# A nanobody against the strands and helices of KhpA

The nanobody described here covered a row of β-strands on KhpA, an RNA-binding protein from Chlamydiota, and reached across the adjoining loops toward its helices. This surface mixed exposed hydrophobic side chains with acidic and basic ones. All structures were computed, and the effect of each substitution was inferred from a prediction of the interface rather than measured.

Target sequence, possibly a single domain of the protein: MKEFIEYLVKNLVEDPQSVSVNCYEGEPGVIVEIRVSQGDVGKVVGRKGMTIKALRTIASMVCARLGLKVRLELIE

Starting nanobody: EVQLQESGGGLVQAGGSLRLSCAASGSTISNYVLGWYRQAPGKQREVVAVIDTDDNAFYVDSVKGRFTISRDNAKNTVYLQMNSLKPEDTAVYYCNVRSEDYYSYREWGKGTLVTVSS

The predicted pose of the binder on its target:
Amino acid sequence: MKEFIEYLVKNLVEDPQSVSVNCYEGEPGVIVEIRVSQGDVGKVVGRKGMTIKALRTIASMVCARLGLKVRLELIE
Amino acid sequence: EVQLQESGGGLVQAGGSLRLSCAASGSTISNYVLGWYRQAPGKQREVVAVIDTDDNAFYVDSVKGRFTISRDNAKNTVYLQMNSLKPEDTAVYYCNVRSEDYYSYREWGKGTLVTVSS
């Protein structure tokens, strides 16, 4: 999951070298911490939040197969 | 507009405990995702704990079992109980409120410093 989300985010931003994604497991689920440069936050969020919503949906589908909830946290 | 004010930070010995509070004003927090984040000197801000609108709590591995996030909707306040503190927990702690879609609304607190001495 970490590498997959990282790949997607690196293709959304202007500075892929600043992208890092970390996954933290807990109960009831997983935090996916997404870090990008300050200027790239809007590219990950997208128009009206549509891009970050899509990322959350993908992560939720993967975690649902494992019986886990997911929380995406975008950090600049 | 929600305004957030953190309190409860300070200097504490390793192994000690602190309870951070984040009082919200301007709007109720009951329908928002709430979180605690921290930023250590020279490091990037990182997520610590998140509580969703259904009161499911999520923690990063470094604090799991030691920290507890909770909310009190009647007091419009989110808390972080920090036990078994370590020097690496030293940071400015920020509370955060946001809508689930990230688009409609988000706000940050001003931060409260926690220093854990060895």

Residues are numbered sequentially along each chain, without an antibody numbering scheme. The target's strands presented Ile31, Lys69, Arg71 and Glu73, bordered by a loop containing Pro28 and Gly29, while its helices carried Val45, Ile52, Lys53 and Arg56. Each design was made from, and compared with, the best one so far, called the working design.

## CDR2 and the target's strands

The first design carried Phe58→Asp in CDR2. The original ring lay against target Pro28, Gly29, Ile31, Lys69 and Arg71. Predicted affinity fell, and the starting sequence was retained. The variant could not be placed reliably, but a short carboxylate was probably a poor cover for a patch made of nonpolar residues and the hydrocarbon stems of basic ones.

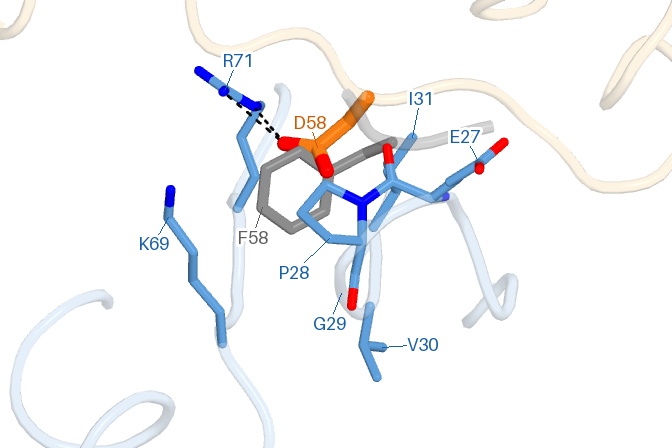
Phe58→Asp near target Pro28, Ile31, Lys69 and Arg71, with the old side chain gray, the new one orange and target residues blue. Only one of the repeated predictions is pictured each time, with dashes for its possible hydrogen bonds; the text goes by what most predictions agree on, which may be fewer bonds.

The next design combined Asp52→Asn/Asn56→Asp/Phe58→Leu/Tyr59→Phe. Binder Asp52 had formed a salt bridge with target Arg71, Asn56 had touched target Pro28 and Lys69, Phe58 had covered its patch, and Tyr59 had grazed target Tyr24, Glu25 and Ile31. The combination came out behind in the prediction, with no dependable binding geometry. Losing the ring or the salt bridge may have mattered, but the effects could not be separated.

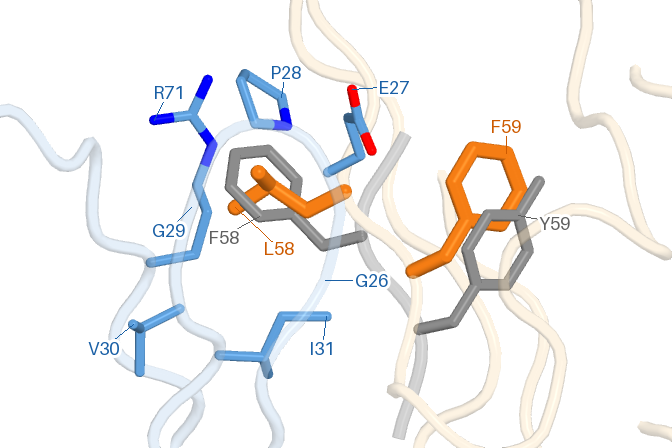
Phe58→Leu/Tyr59→Phe beside target Glu27, Pro28, Ile31 and Arg71.

Phe58→Glu put a longer acid in place of the ring beside target Lys69 and Arg71. This design was predicted to bind more weakly, and its placement was uncertain. As with aspartate, complementary charge apparently could not replace a broad, flat contact.

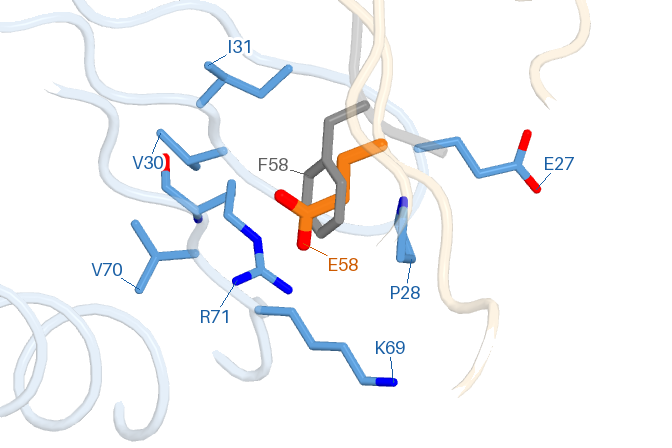
Phe58→Glu with target Pro28, Ile31, Lys69 and Arg71.

Phe58→Trp/Tyr102→Thr enlarged that ring and replaced a CDR3 tyrosine that had hydrogen-bonded to target Glu73 and the backbone of Leu74. The modelled interaction got stronger, and this became the working design. Trp58 kept the phenylalanine's contacts and added target Val70, while binder Tyr59 gained a backbone hydrogen bond with target Glu27. Thr102 made little contact, and the bonds from binder Asp52 to target Arg71 and binder Tyr37 to target Glu73 disappeared. The larger indole plausibly outweighed these losses, although this pair alone could not establish that.

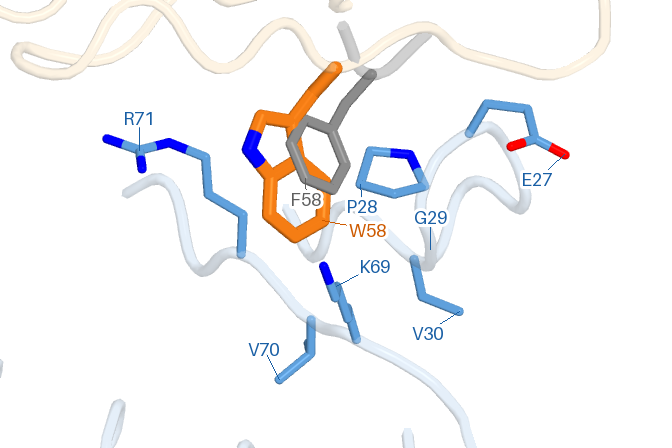
Phe58→Trp with target Pro28, Gly29, Lys69, Val70 and Arg71.

In Val33→Asp/Val50→Leu/Asp52→Glu/Ser104→Asp, most of the replaced residues surrounded target Arg71: Val50 rested against it, while Val33 and Asp52 only brushed it. Binder Ser104 had no stable partner. Predicted binding improved, and all four substitutions were carried forward. Binder Asp33 and Glu52 formed salt bridges with Arg71, and Leu50 extended to target Ile31 and Glu73. Added negative charge and longer reach probably suited this site, though no single substitution could be credited.

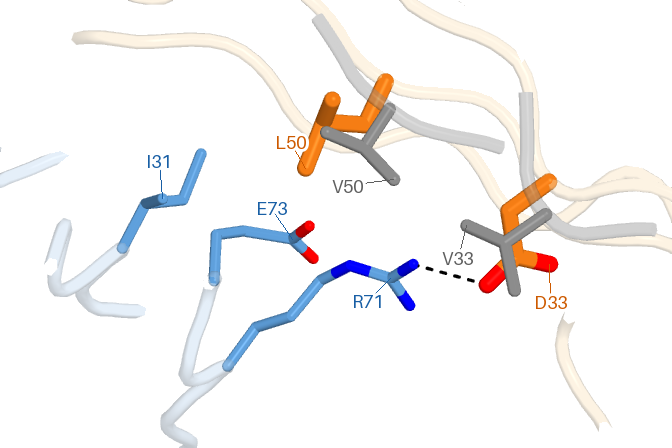
Val50→Leu/Val33→Asp facing target Ile31, Arg71 and Glu73.

## CDR3 and CDR2, from the helices to the strands

Thr102→Asp altered a CDR3 residue that by then had no persistent contact with the target. Predicted affinity rose, and the substitution was kept. Asp102 had no steady partner either, but binder Glu100 and Asp101 gained salt bridges with target Arg56 and Lys53, respectively, while binder Arg106 lost its bridge to target Glu73. The benefit seemed indirect, perhaps a shift of the more acidic loop toward the basic helical surface.

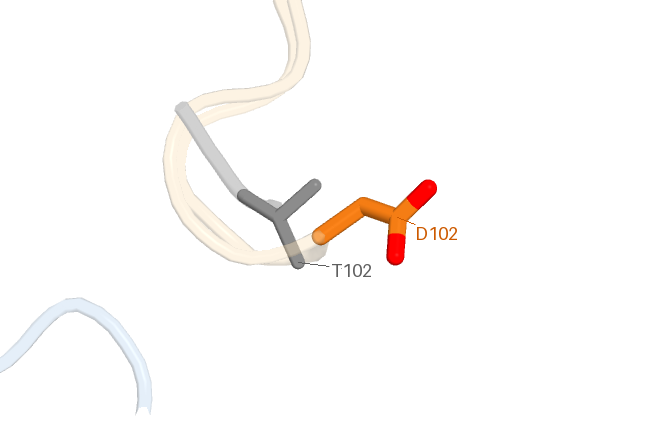
Thr102→Asp, with no target residue near enough to be drawn.

Trp58→Leu exchanged the indole lying across target Pro28, Gly29, Ile31 and Lys69 through Arg71 for a branched aliphatic group. The modelled interaction got much weaker, and no reliable complex emerged. Hydrophobicity alone appeared insufficient here, since leucine lacks the area and flatness of an indole.

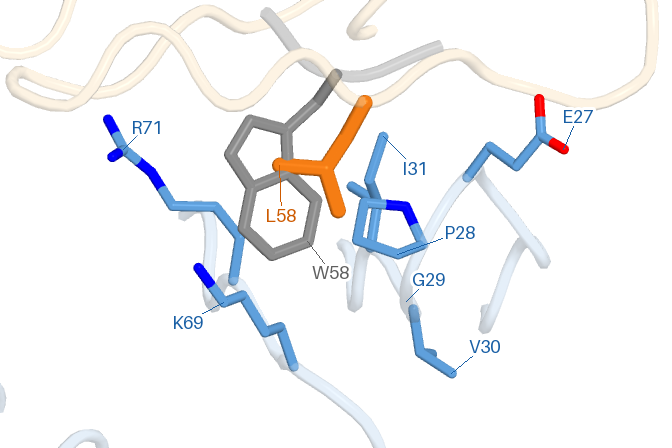
Trp58→Leu beside target Pro28, Gly29, Ile31, Lys69 and Arg71.

Glu100→Arg reversed the charge of a residue that lay against target Lys53 and paired with target Arg56. Predicted binding was greatly reduced. Arg100 sat close to the similarly charged target Arg71, and binder Asp101 lost its bridge to Lys53. Replacing attraction with repulsion likely unsettled the neighboring part of CDR3 as well.

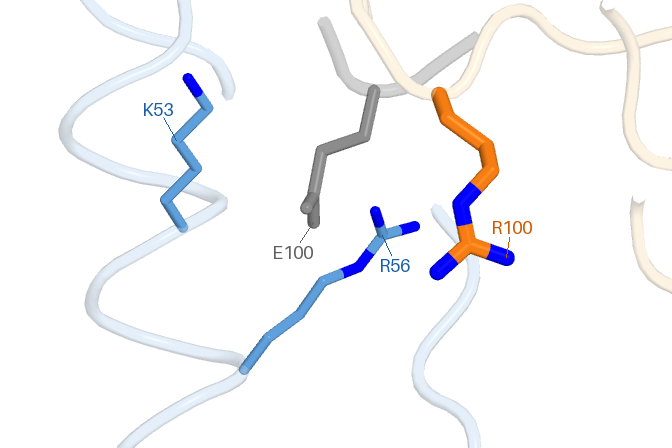
Glu100→Arg with target Lys53 and Arg56.

Arg106→Met replaced a residue that touched target Leu74 and hydrogen-bonded to its backbone. It came out ahead in the prediction and joined the working design. Met106 only skimmed target Glu73 through Glu76, and some packing was lost elsewhere, so the contacts did not explain the gain. Removing positive charge from a loop facing basic residues was one possible reason.

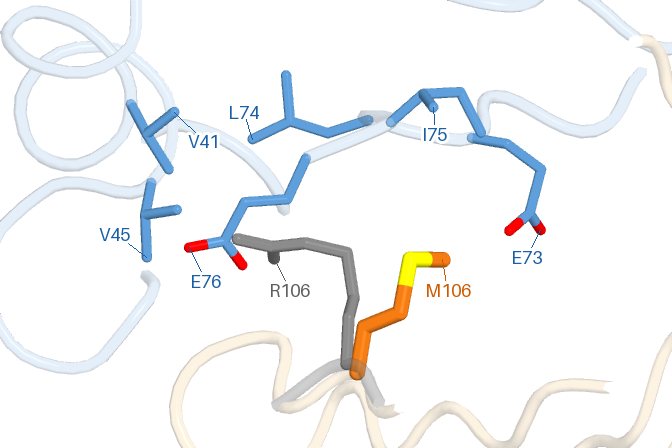
Arg106→Met near target Glu73, Leu74, Ile75 and Glu76.

## The surface around target Ile31 and Arg71

Leu50→Val/Trp58→Ile/Tyr105→Leu/Met106→Asp changed both CDR2 and CDR3. Leu50 had contacted target Ile31, Arg71 and Glu73, and Trp58 the adjacent patch; Tyr105 had no regular partner, and Met106 lightly touched the target's C-terminal end. Predicted affinity fell sharply. The binder had no trustworthy placement, and smaller side chains over the strands were a likely cause, though the CDR3 substitutions may have contributed.

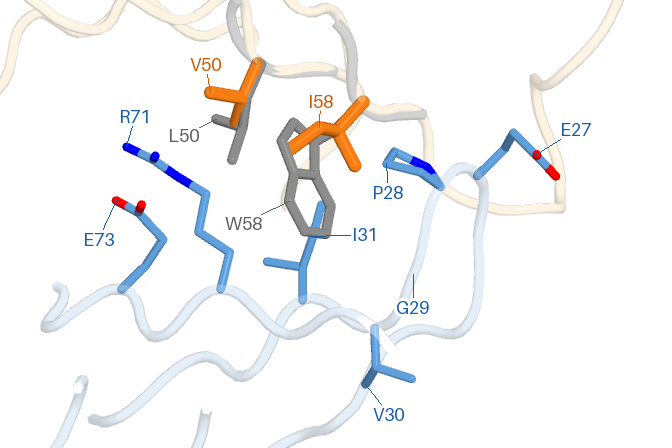
Trp58→Ile/Leu50→Val, superimposed on the earlier design's pose, with target Pro28, Ile31, Arg71 and Glu73.

Leu50→Pro/Ala57→Gly replaced the same leucine and an alanine in glancing contact with target Glu27 and Pro28. This design was predicted to bind much more weakly. Pro50 still met target Arg71 and Glu73 but no longer Ile31, Gly57 remained peripheral, and framework contacts with target Asn22, Tyr24 and Glu33 were lost. Proline can distort a strand and glycine adds flexibility, so the binding face may have changed shape.

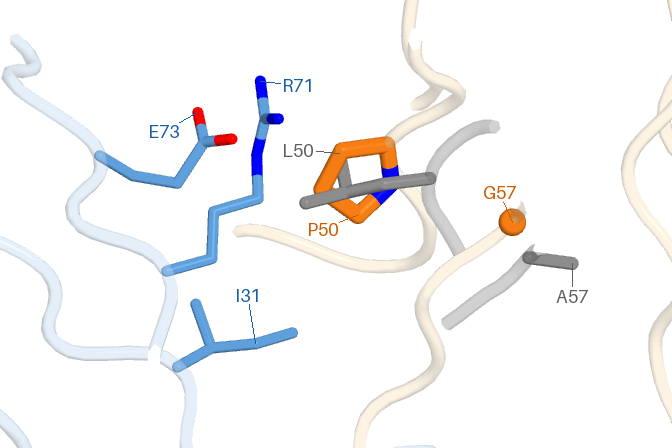
Leu50→Pro/Ala57→Gly with target Ile31, Arg71 and Glu73.

Ala57→Asn/Tyr103→Ala changed that peripheral alanine together with a CDR3 tyrosine that leaned on target Lys48. The pair came out far behind in the prediction. Asn57 touched as little as alanine had, Ala103 only grazed target Ile52 and Arg56, and binder Glu100 lost its salt bridge with Arg56. Trimming position 103 may have removed a support for CDR3, although that substitution was not tested alone.

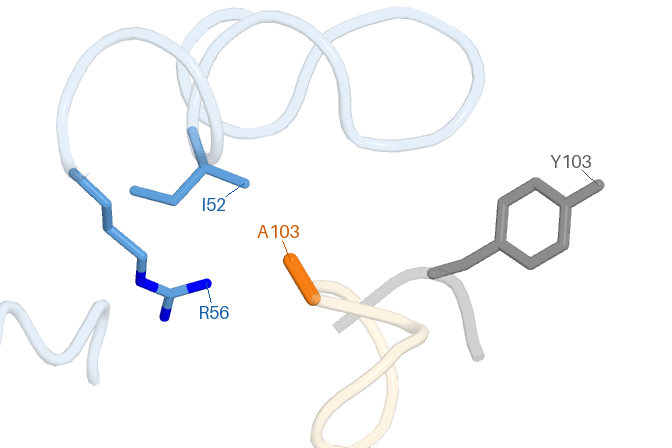
Tyr103→Ala near target Ile52 and Arg56, with the old binder superimposed on the new pose.

Leu50→Tyr introduced an aromatic ring where leucine met target Ile31, Arg71 and Glu73. Predicted binding was reduced. Tyrosine touched the same residues, so the contacts offered no clear explanation; its bulkier, more rigid side chain may simply have fitted less well.

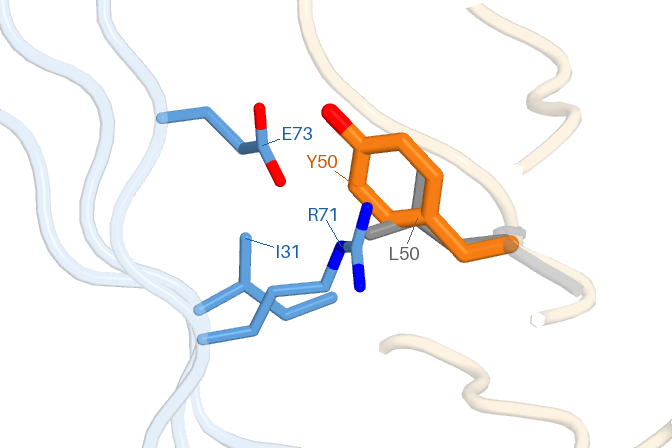
Leu50→Tyr facing target Ile31, Arg71 and Glu73.

Trp58→Phe restored the original ring on the patch running from target Pro28 to Val70 and Arg71. The modelled interaction got much weaker, and the complex could not be positioned with confidence. This reversal isolated position 58: although phenylalanine had served in the starting design, the working design appeared to depend on tryptophan's larger surface.

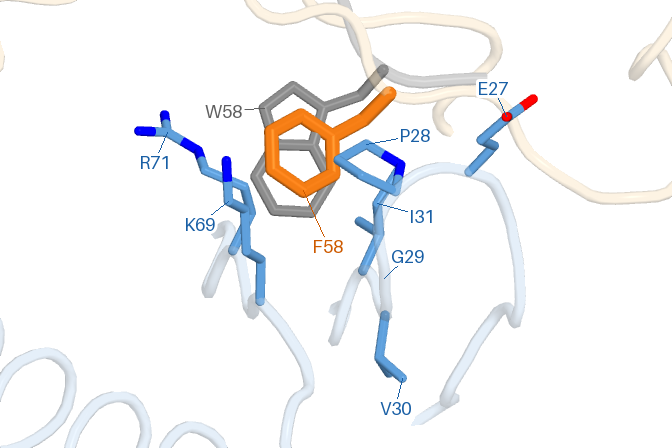
Trp58→Phe beside target Pro28, Gly29, Ile31, Lys69 and Arg71.

Ala57→Pro constrained the backbone at a residue that just reached target Glu27 and Pro28. Predicted binding was essentially unchanged, and the working design kept alanine. Proline made the same marginal contacts, suggesting that this side chain contributed little to the interface.

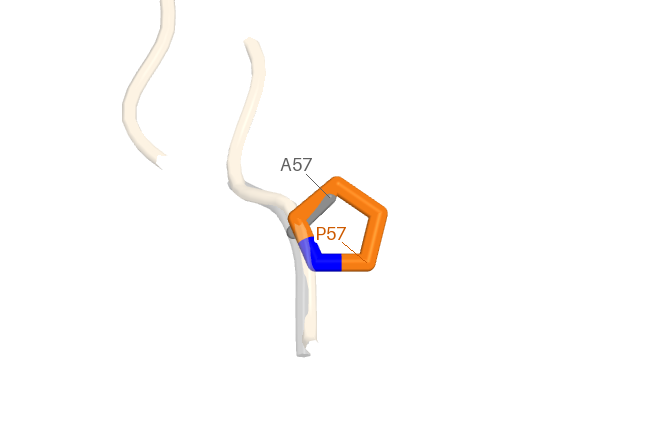
Ala57→Pro, with no target residue close enough to be shown.

Asp33→Ser/Leu50→Ala/Glu52→Arg/Trp58→Asn replaced the acids paired with target Arg71 and the hydrophobic residues lying against it and target Ile31. Predicted affinity fell steeply, leaving no credible arrangement to inspect. Lost packing, lost salt bridges and a new positive charge near Arg71 could all have contributed.

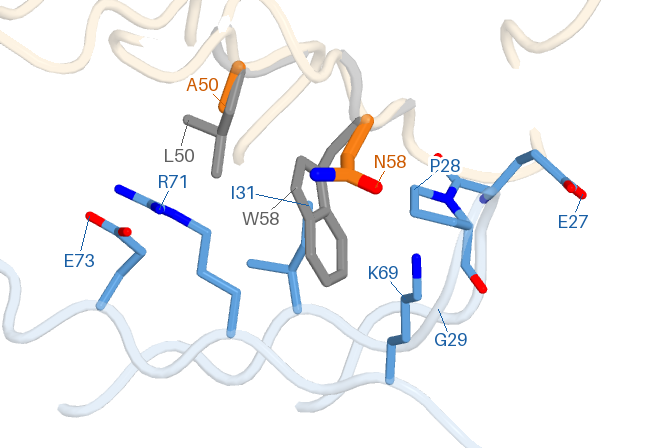
Trp58→Asn/Leu50→Ala, overlaid on the earlier design's pose, with target Pro28, Ile31, Arg71 and Glu73.

## From the strands to the target's Lys48 loop

Another design carried Asp33→Glu/Leu50→Phe/Tyr59→Leu/Asp104→Ser. Asp33 and Leu50 had met target Arg71, and Tyr59 had shared a backbone hydrogen bond with target Glu27. Asp104 by now lay against target Val45 and Ile52 and formed a salt bridge with target Arg56. The design was predicted to bind far more weakly and was set aside.

Binder Glu33 kept the bridge to Arg71 but approached the negative charge of target Glu73, and Phe50 lacked leucine's contact with target Ile31. Leu59 preserved the backbone bond, which does not involve the side chain. Ser104 merely brushed Val45, and neither it nor binder Glu100 paired with Arg56. The penalty may therefore have arisen at both the strands and the helices.

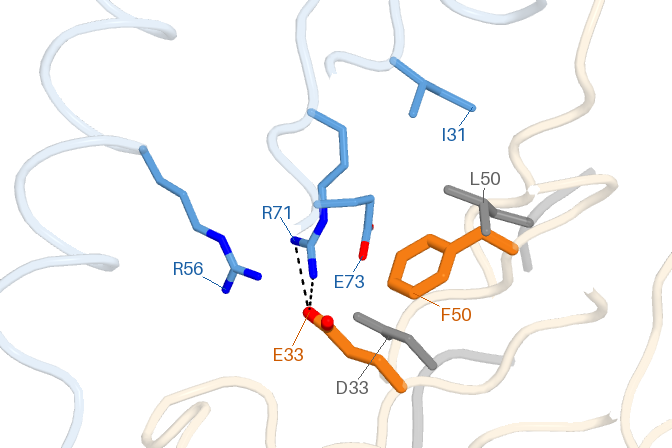
Leu50→Phe/Asp33→Glu with target Ile31, Arg56, Arg71 and Glu73.

Tyr103→Asn put a small amide in place of the ring resting on target Lys48. The design was predicted to bind more tightly, and the substitution was kept. Asn103 maintained the Lys48 contact and added a hydrogen bond to the backbone of target Gly49. A compact polar group seemed to suit this loop, offering a bond that alanine's side chain could not make.

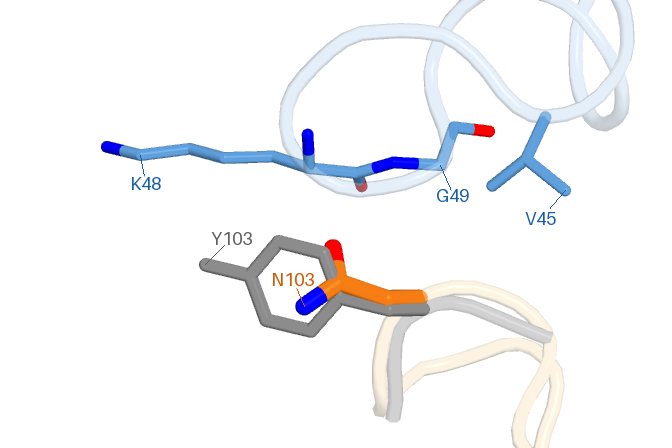
Tyr103→Asn beside target Val45, Lys48 and Gly49.

## The whole interface

That last design was the best overall, far ahead of the start in the prediction and with a confidently modelled interface. It carried Val33→Asp/Val50→Leu/Asp52→Glu/Phe58→Trp/Tyr102→Asp/Tyr103→Asn/Ser104→Asp/Arg106→Met.

Final nanobody: EVQLQESGGGLVQAGGSLRLSCAASGSTISNYDLGWYRQAPGKQREVVALIETDDNAWYVDSVKGRFTISRDNAKNTVYLQMNSLKPEDTAVYYCNVRSEDDNDYMEWGKGTLVTVSS

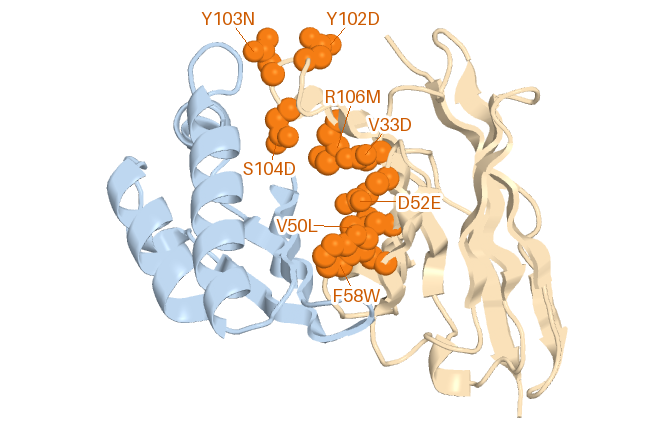
The final complex, with the target pale blue, the binder pale orange and side chains that differ from the start shown as orange spheres.

Over the strands, the predictions most clearly favored tryptophan at binder position 58, covering target Pro28, Gly29, Ile31 and Lys69 through Arg71. Beside it they favored a medium-sized aliphatic residue, Leu50, and the acids Asp33 and Glu52 around target Arg71, although those acids were never tested singly. The framework extended this surface, notably through binder Val47 against target Tyr24, Ile31 and Glu33.

Toward the helices, the predictions favored an acidic CDR3, with Glu100 and Asp104 pairing with target Arg56, Asp101 pairing with target Lys53, and Asp102 apparently helping indirectly. They also preferred a small hydrogen-bonding residue at binder position 103 and methionine over arginine at 106, where it finally rested against target Ile75 and Glu76.

The substitutions to avoid, by these predictions, were smaller or acidic side chains at binder position 58, a positive charge at 100, and tyrosine, or probably phenylalanine or proline, at 50. The favored binder combined a broad aromatic contact on the strands with negative charges placed to meet the target's basic residues.